The target is a CDI immunity protein domain-containing protein from Bacillota.

Target sequence: MALNEKNYELVNEFMEQVCRLASLNSPRLFIDALKGFTLDKGIGGDGWWVTTEFFEAATMTESDIEYLGGRKFDGVVFDEAFNMSEPPTTLLSYQEFYDVLCEYVEKAIKDKDASFQDEAREYLHLFKGNHNLN

Starting binder: PEKYRFEGYDLIVDPEKKTVIINGVEFSYDFVDGDLILMRVDTKNRSVSLKEAILVFKEFLNQ

The structures and outcomes that follow are predictions from a structural model, plausible but never checked by experiment.

## Candidate 1

D35Y+K58Y ranks far lower than the starting binder, which remains the incumbent. Both positions face target D46. Y35, on the binder's fifth strand, removes a like-charge clash but hardly reaches the aspartate, while Y58, on the helix, rests against it without the lysine's salt bridge. Losing that bridge is a plausible cost, though the mutations cannot be separated.

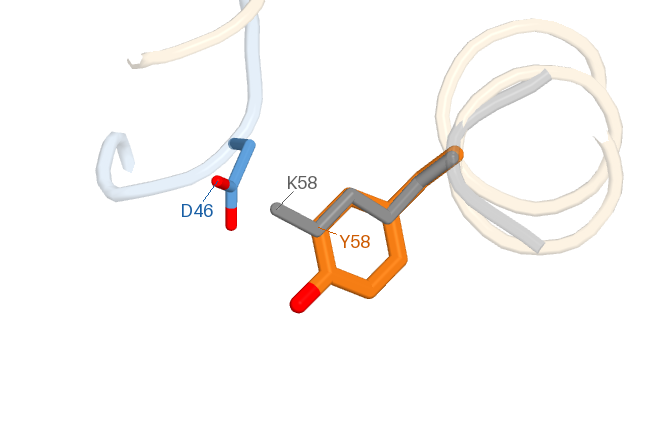
K58Y beside target D46, with the old side chain in gray, the new one in orange and target residues in blue. Here and below, any dashes link polar atoms that lie close in one sampled model; the text counts only contacts that most of the models share.

## Candidate 2

L36Q+M39R also comes out far lower. On the fifth strand, Q36 keeps the main-chain hydrogen bond to target D46 and adds some packing there. M39 lies against target A33, K41 and I43, whereas R39 trades the alanine and isoleucine for D32. Putting a charge on a partly hydrophobic patch may hurt, but Q36 could be equally responsible.

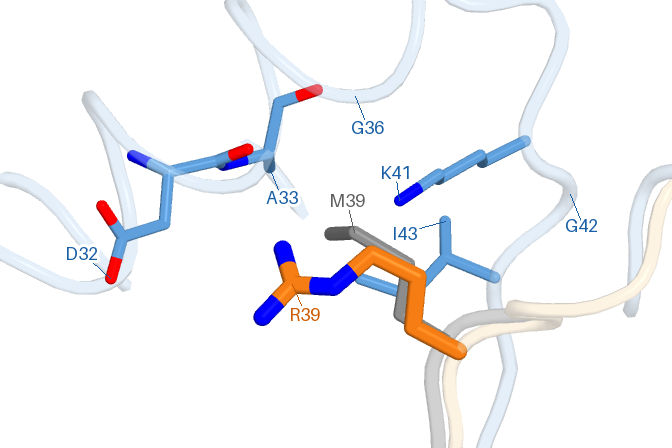
M39R among target D32, A33, K41 and I43.

## Candidate 3

On its own, L36K ranks far lower, and the model cannot place the binder reliably. The leucine's hydrogen bond to target D46 runs through the backbone, which lysine could also supply, so the contacts do not explain this. Perhaps a long polar side chain supports the binder's strand poorly.

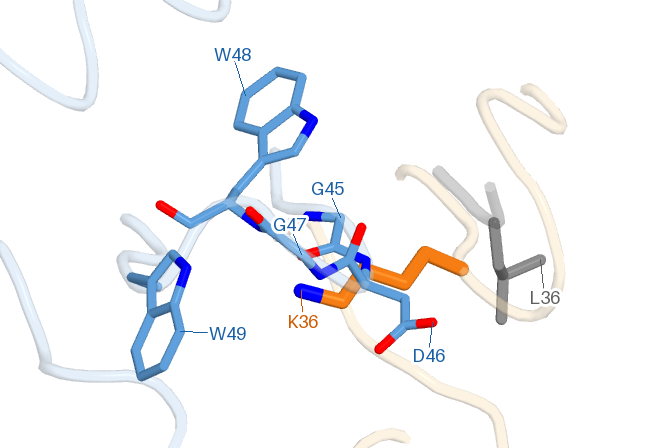
L36K laid onto the earlier design's pose, near target G45, D46 and W48.

## Candidate 4

M39F+R46D falls far below the incumbent, with no dependable docking to inspect. Phenylalanine is stiffer and bulkier than the methionine lying on target I43. Binder R46, in a loop, forms a salt bridge with target E53, hydrogen-bonds to the F54 backbone and contacts F55 and D64. An aspartate there would probably be repelled, though either mutation could be the problem.

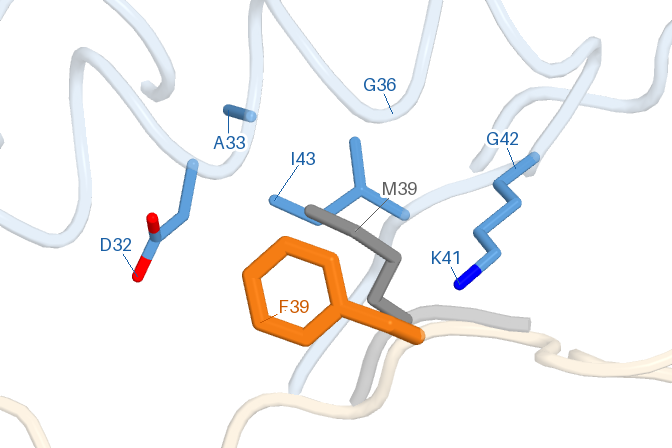
M39F with target A33, K41 and I43.

## Candidate 5

With T43W+S49N, the design ranks far lower. Both are loop positions: W43 leans on target K41 as the threonine does, and N49 grazes target E53, like the serine, as well as Y67. Such similar contacts leave the drop unexplained.

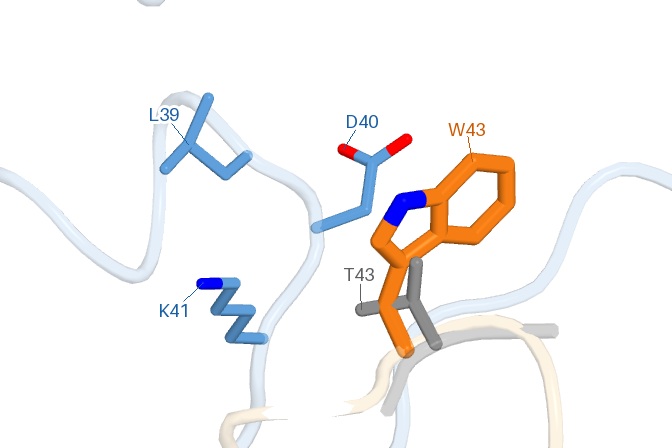
T43W next to target L39, D40 and K41.

## Candidate 6

R40Y+I54H ranks far lower and leaves the binder's placement uncertain. In the incumbent, R40 pairs its backbone with target G42 and its charge with E53, while I54 on the helix covers target G44, G45 and D46. Tyrosine cannot make that salt bridge, and a polar ring may sit badly on the flat glycine surface. Either could matter.

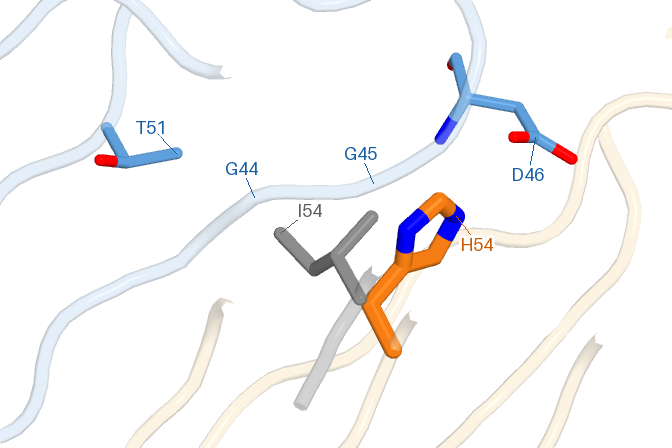
I54H over target G44, G45, D46 and T51.

## Candidate 7

L50V ranks higher and becomes the incumbent. This helix position keeps its packing on target G42, I43 and T51 and its backbone hydrogen bond to E53, and now packs against E53 too. Elsewhere, binder M39 reaches target G36 and binder L55 reaches target M84, while binder R46 loses its bridge to E53. The shorter side chain may let the helix settle a little differently in this design.

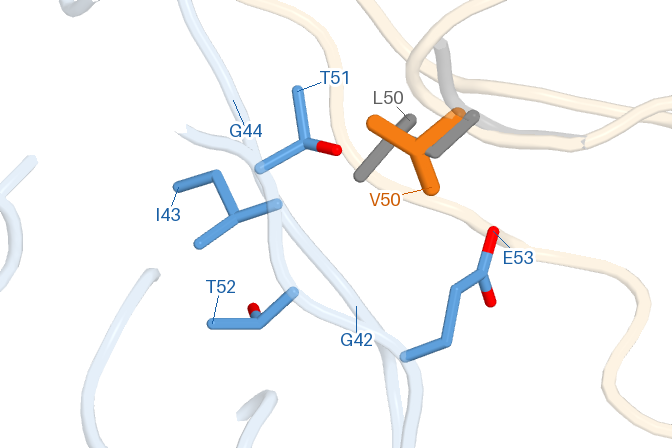
L50V amid target G42, I43, T51 and E53.

## Candidate 8

D35R+R46H ranks higher still, and both mutations are carried forward. Where D35 puts a negative charge beside target D46, R35 offers packing, a salt bridge and a hydrogen bond to its backbone. H46 keeps the arginine's packing on target F55 and D64 but gives up the hydrogen bond to F54. Relieving the repulsion is an attractive explanation, although neither mutation is tested alone.

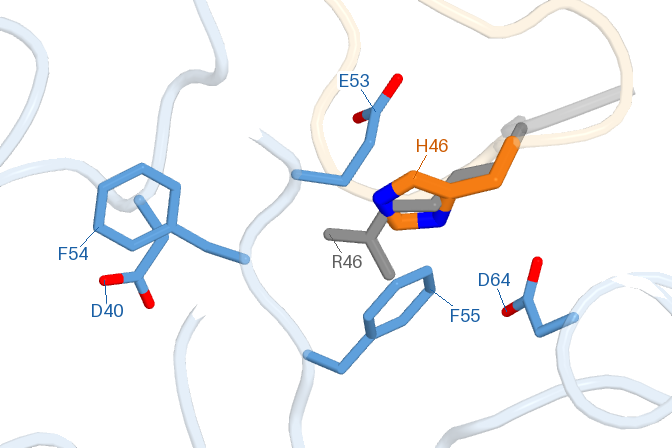
R46H near target E53, F54, F55 and D64.

## Candidate 9

V41E+S49P ranks higher and takes over as incumbent. Two loop positions that only brush the target now engage it: E41 packs and forms a salt bridge with target K41, and P49 lies against target Y67. Proline suits an aromatic face and may also stiffen the approach to the helix. Together these plausibly outweigh a lost hydrogen bond from binder K51 to the backbone of target E80.

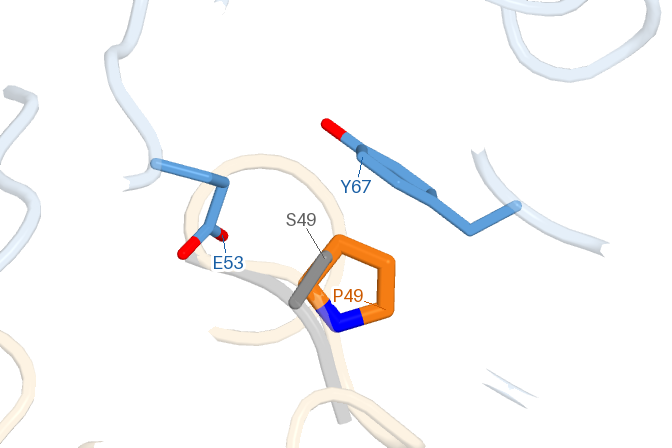
S49P beside target E53 and Y67.

## Candidate 10

T43S+I54Q ranks lower. S43 contacts target D40 instead of K41. Q54 hydrogen-bonds to the backbone of target G45 and W48 but no longer covers G44, and binder H46 gains a bond to the target F54 backbone. The added hydrogen bonds may not repay the lost packing, since polar groups must shed water to form them.

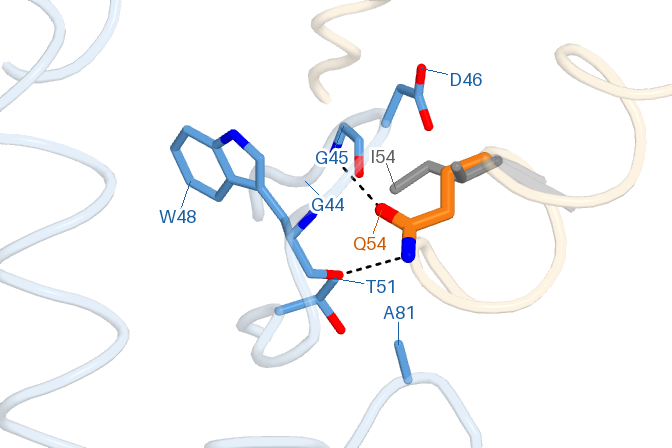
I54Q with target G44, G45 and W48.

## Candidate 11

D30S ranks level with the incumbent, which stays. On the fourth strand, serine touches target L29 just as aspartate does, and binder H46 again picks up the bond to target F54. The negative charge appears dispensable, as one would expect opposite a leucine.

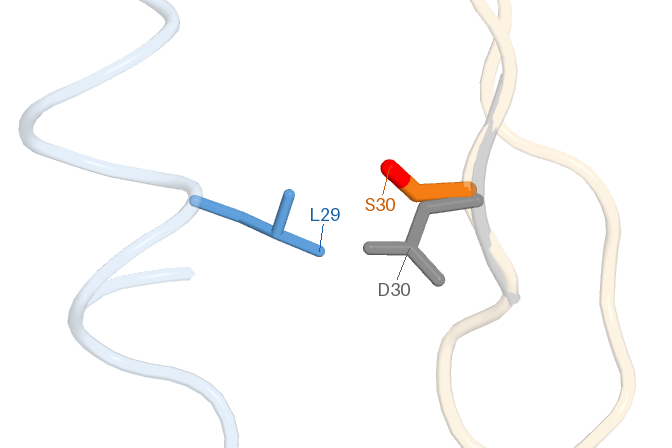
D30S against target L29.

## Candidate 12

L36T+L38I leaves the ranking essentially unchanged and is not kept. Both residues preserve their main-chain hydrogen bonds, T36 to target D46 and I38 to target G44, and binder I54 adds contact with D46. Threonine and isoleucine are beta-branched and favor strands, which may be why position 36 accepts polar threonine but not lysine.

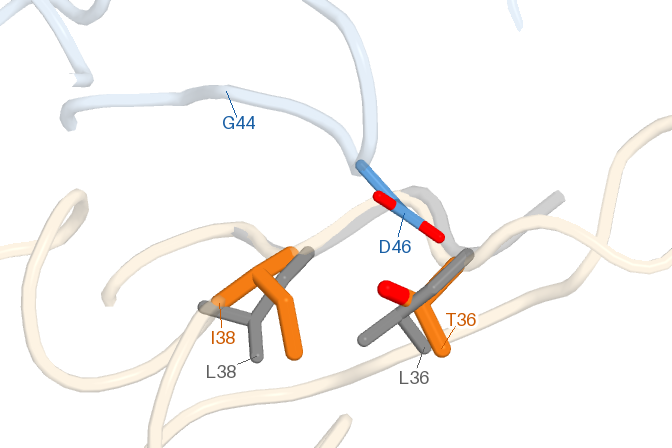
L38I and L36T alongside target G44 and D46.

## Candidate 13

M39K+E41R ranks below the incumbent. K39 stays on target I43 and hydrogen-bonds to the D32 backbone, but loses the methionine's packing on target K41. R41 replaces the salt bridge to that same lysine with a like-charge approach. Both mutations bring positive charge to this region, so repulsion is a reasonable guess.

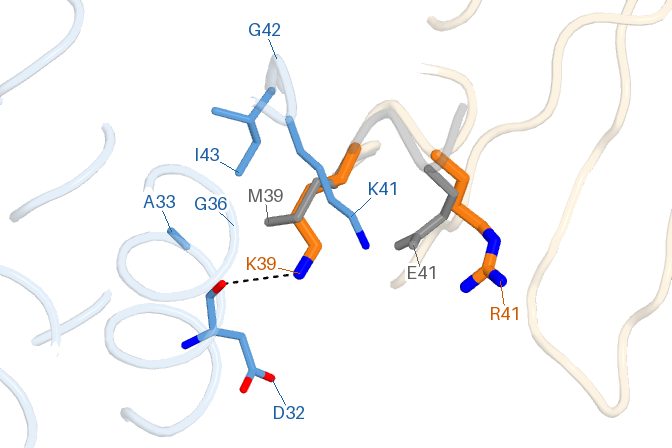
M39K and E41R around target D32, K41 and I43.

## Candidate 14

D30S+I54V is about even with the incumbent and is set aside. S30 still meets target L29, which binder I37 now touches too, and V54 covers target G44 and G45 as isoleucine does. Since D30S alone is neutral, the valine probably is as well, suggesting that a compact aliphatic group suffices over the glycines.

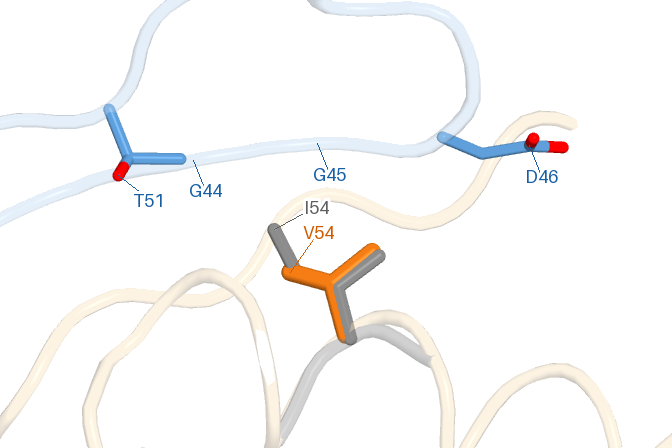
I54V above target G44 and G45.

## Candidate 15

M39L+V50L ranks neither higher nor lower, so the incumbent stands. L39 holds on to target I43 while letting go of K41, and L50 reproduces the valine's contacts. The earlier advantage of valine may therefore depend on its surroundings, or L39 may offset its loss.

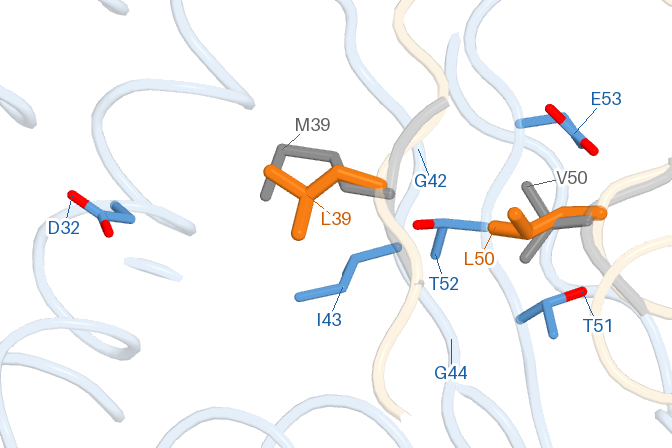
V50L and M39L with target G42, I43, T51 and E53.

## Candidate 16

For M39D+R40E, the ranking is far lower, and no reliable complex emerges. D39 would put a carboxylate where methionine covers target I43, and E40 would face target E53, the arginine's salt-bridge partner. Both are likely liabilities on a strand that pairs directly with the target.

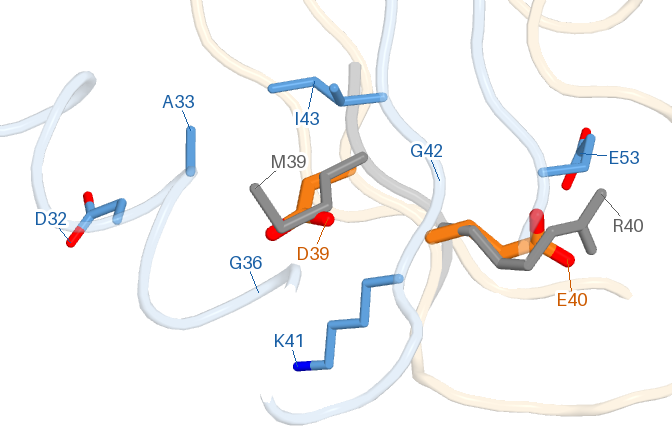
M39D and R40E laid onto the earlier design's pose, near target K41, I43 and E53.

## Candidate 17

V32I ranks much the same as the incumbent and is not adopted. On the fourth strand, valine touches target L24, and isoleucine extends to L21 and L29 as well. This leucine patch has room for the extra methyl group but does not appear to reward it.

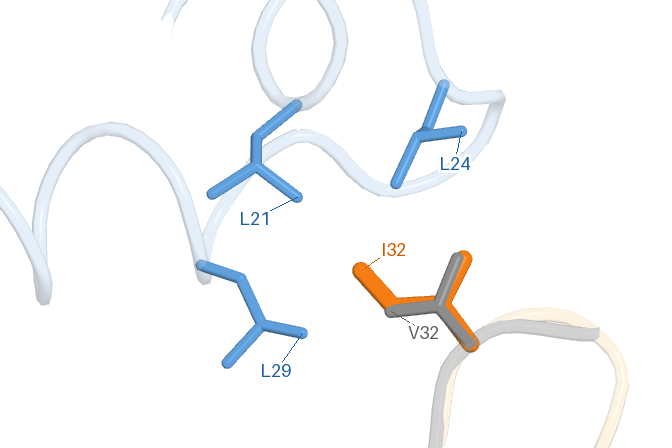
V32I facing target L21, L24 and L29.

## Candidate 18

L36I+I37V ties with the incumbent, which is retained. I36 maintains the backbone pairing with target D46, and V37 packs on target I43 and W48 like the isoleucine. Binder K51 regains its bond to the target E80 backbone and binder I54 touches target D46, without evident benefit. These conservative swaps seem to preserve what the strand needs.

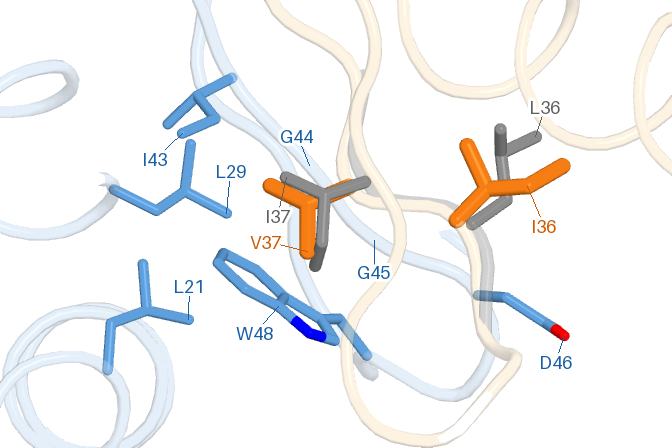
I37V and L36I beside target I43, D46 and W48.

## Candidate 19

H46K+V50L ranks on a par with the incumbent and does not replace it. The incumbent's H46 packs on target E53, F55 and D64 and hydrogen-bonds to D64. K46 keeps F55 and bonds to the F54 backbone instead, while L50 loses the packing on target E53 but retains the other contacts. The loop seems to accept different hydrogen-bond donors.

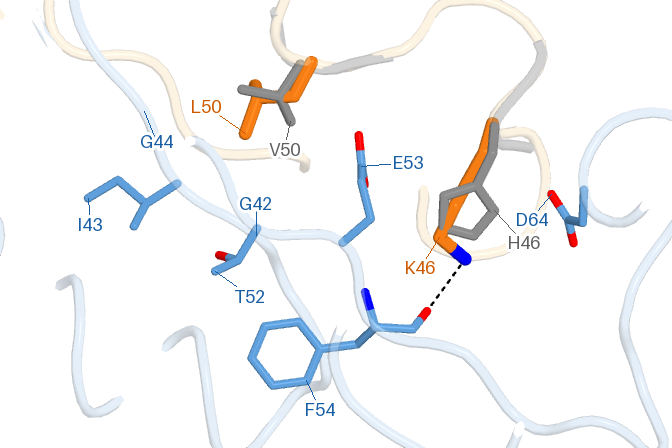
V50L and H46K near target I43, E53, F54 and D64.

## The resulting design

The best design is candidate 9, which carries D35R+V41E+R46H+S49P+L50V. It ranks far higher than the starting binder, and its interface is predicted with confidence.

Final binder: PEKYRFEGYDLIVDPEKKTVIINGVEFSYDFVDGRLILMREDTKNHSVPVKEAILVFKEFLNQ

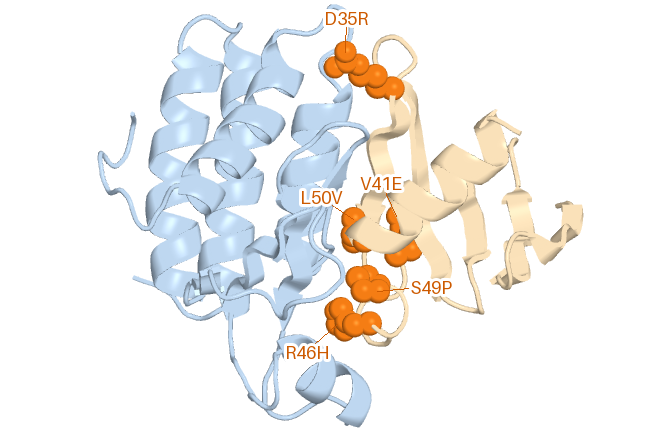
The whole final complex, with the target in pale blue, the binder in pale orange and the side chains that differ from the start as orange spheres.

## What this target wants

The predictions favor a binder strand paired with the target's glycine-rich strand, with positions 36, 38 and 40 bonding through their backbones to target D46, G44 and G42. Position 36 takes leucine, isoleucine or threonine. Aliphatic side chains suit the neighboring surface: isoleucine or valine at 37 for target I43 and W48, and methionine or leucine at 39 for I43. On the helix, valine or leucine at 50 and isoleucine or valine at 54 cover the target strand. Positions 30 and 32 tolerate modest changes.

Around this core, the model favors complementary charges: binder R40 with target E53, binder E41 with target K41, binder K51 with target D79 and binder K58 with target D46. Proline at 49 meets target Y67, and histidine or lysine at 46 lies against target F55. Arginine at 35 shows no contact in the final model, so its value may lie in replacing an aspartate.

The clearest thing to avoid is lysine at 36. Other warnings come from paired mutations and are less certain: charged or aromatic residues at 39, polar ones at 54, loss of R40 or K58, acids facing target E53, and positive charge facing target K41. Extra contacts alone do not guarantee a higher rank.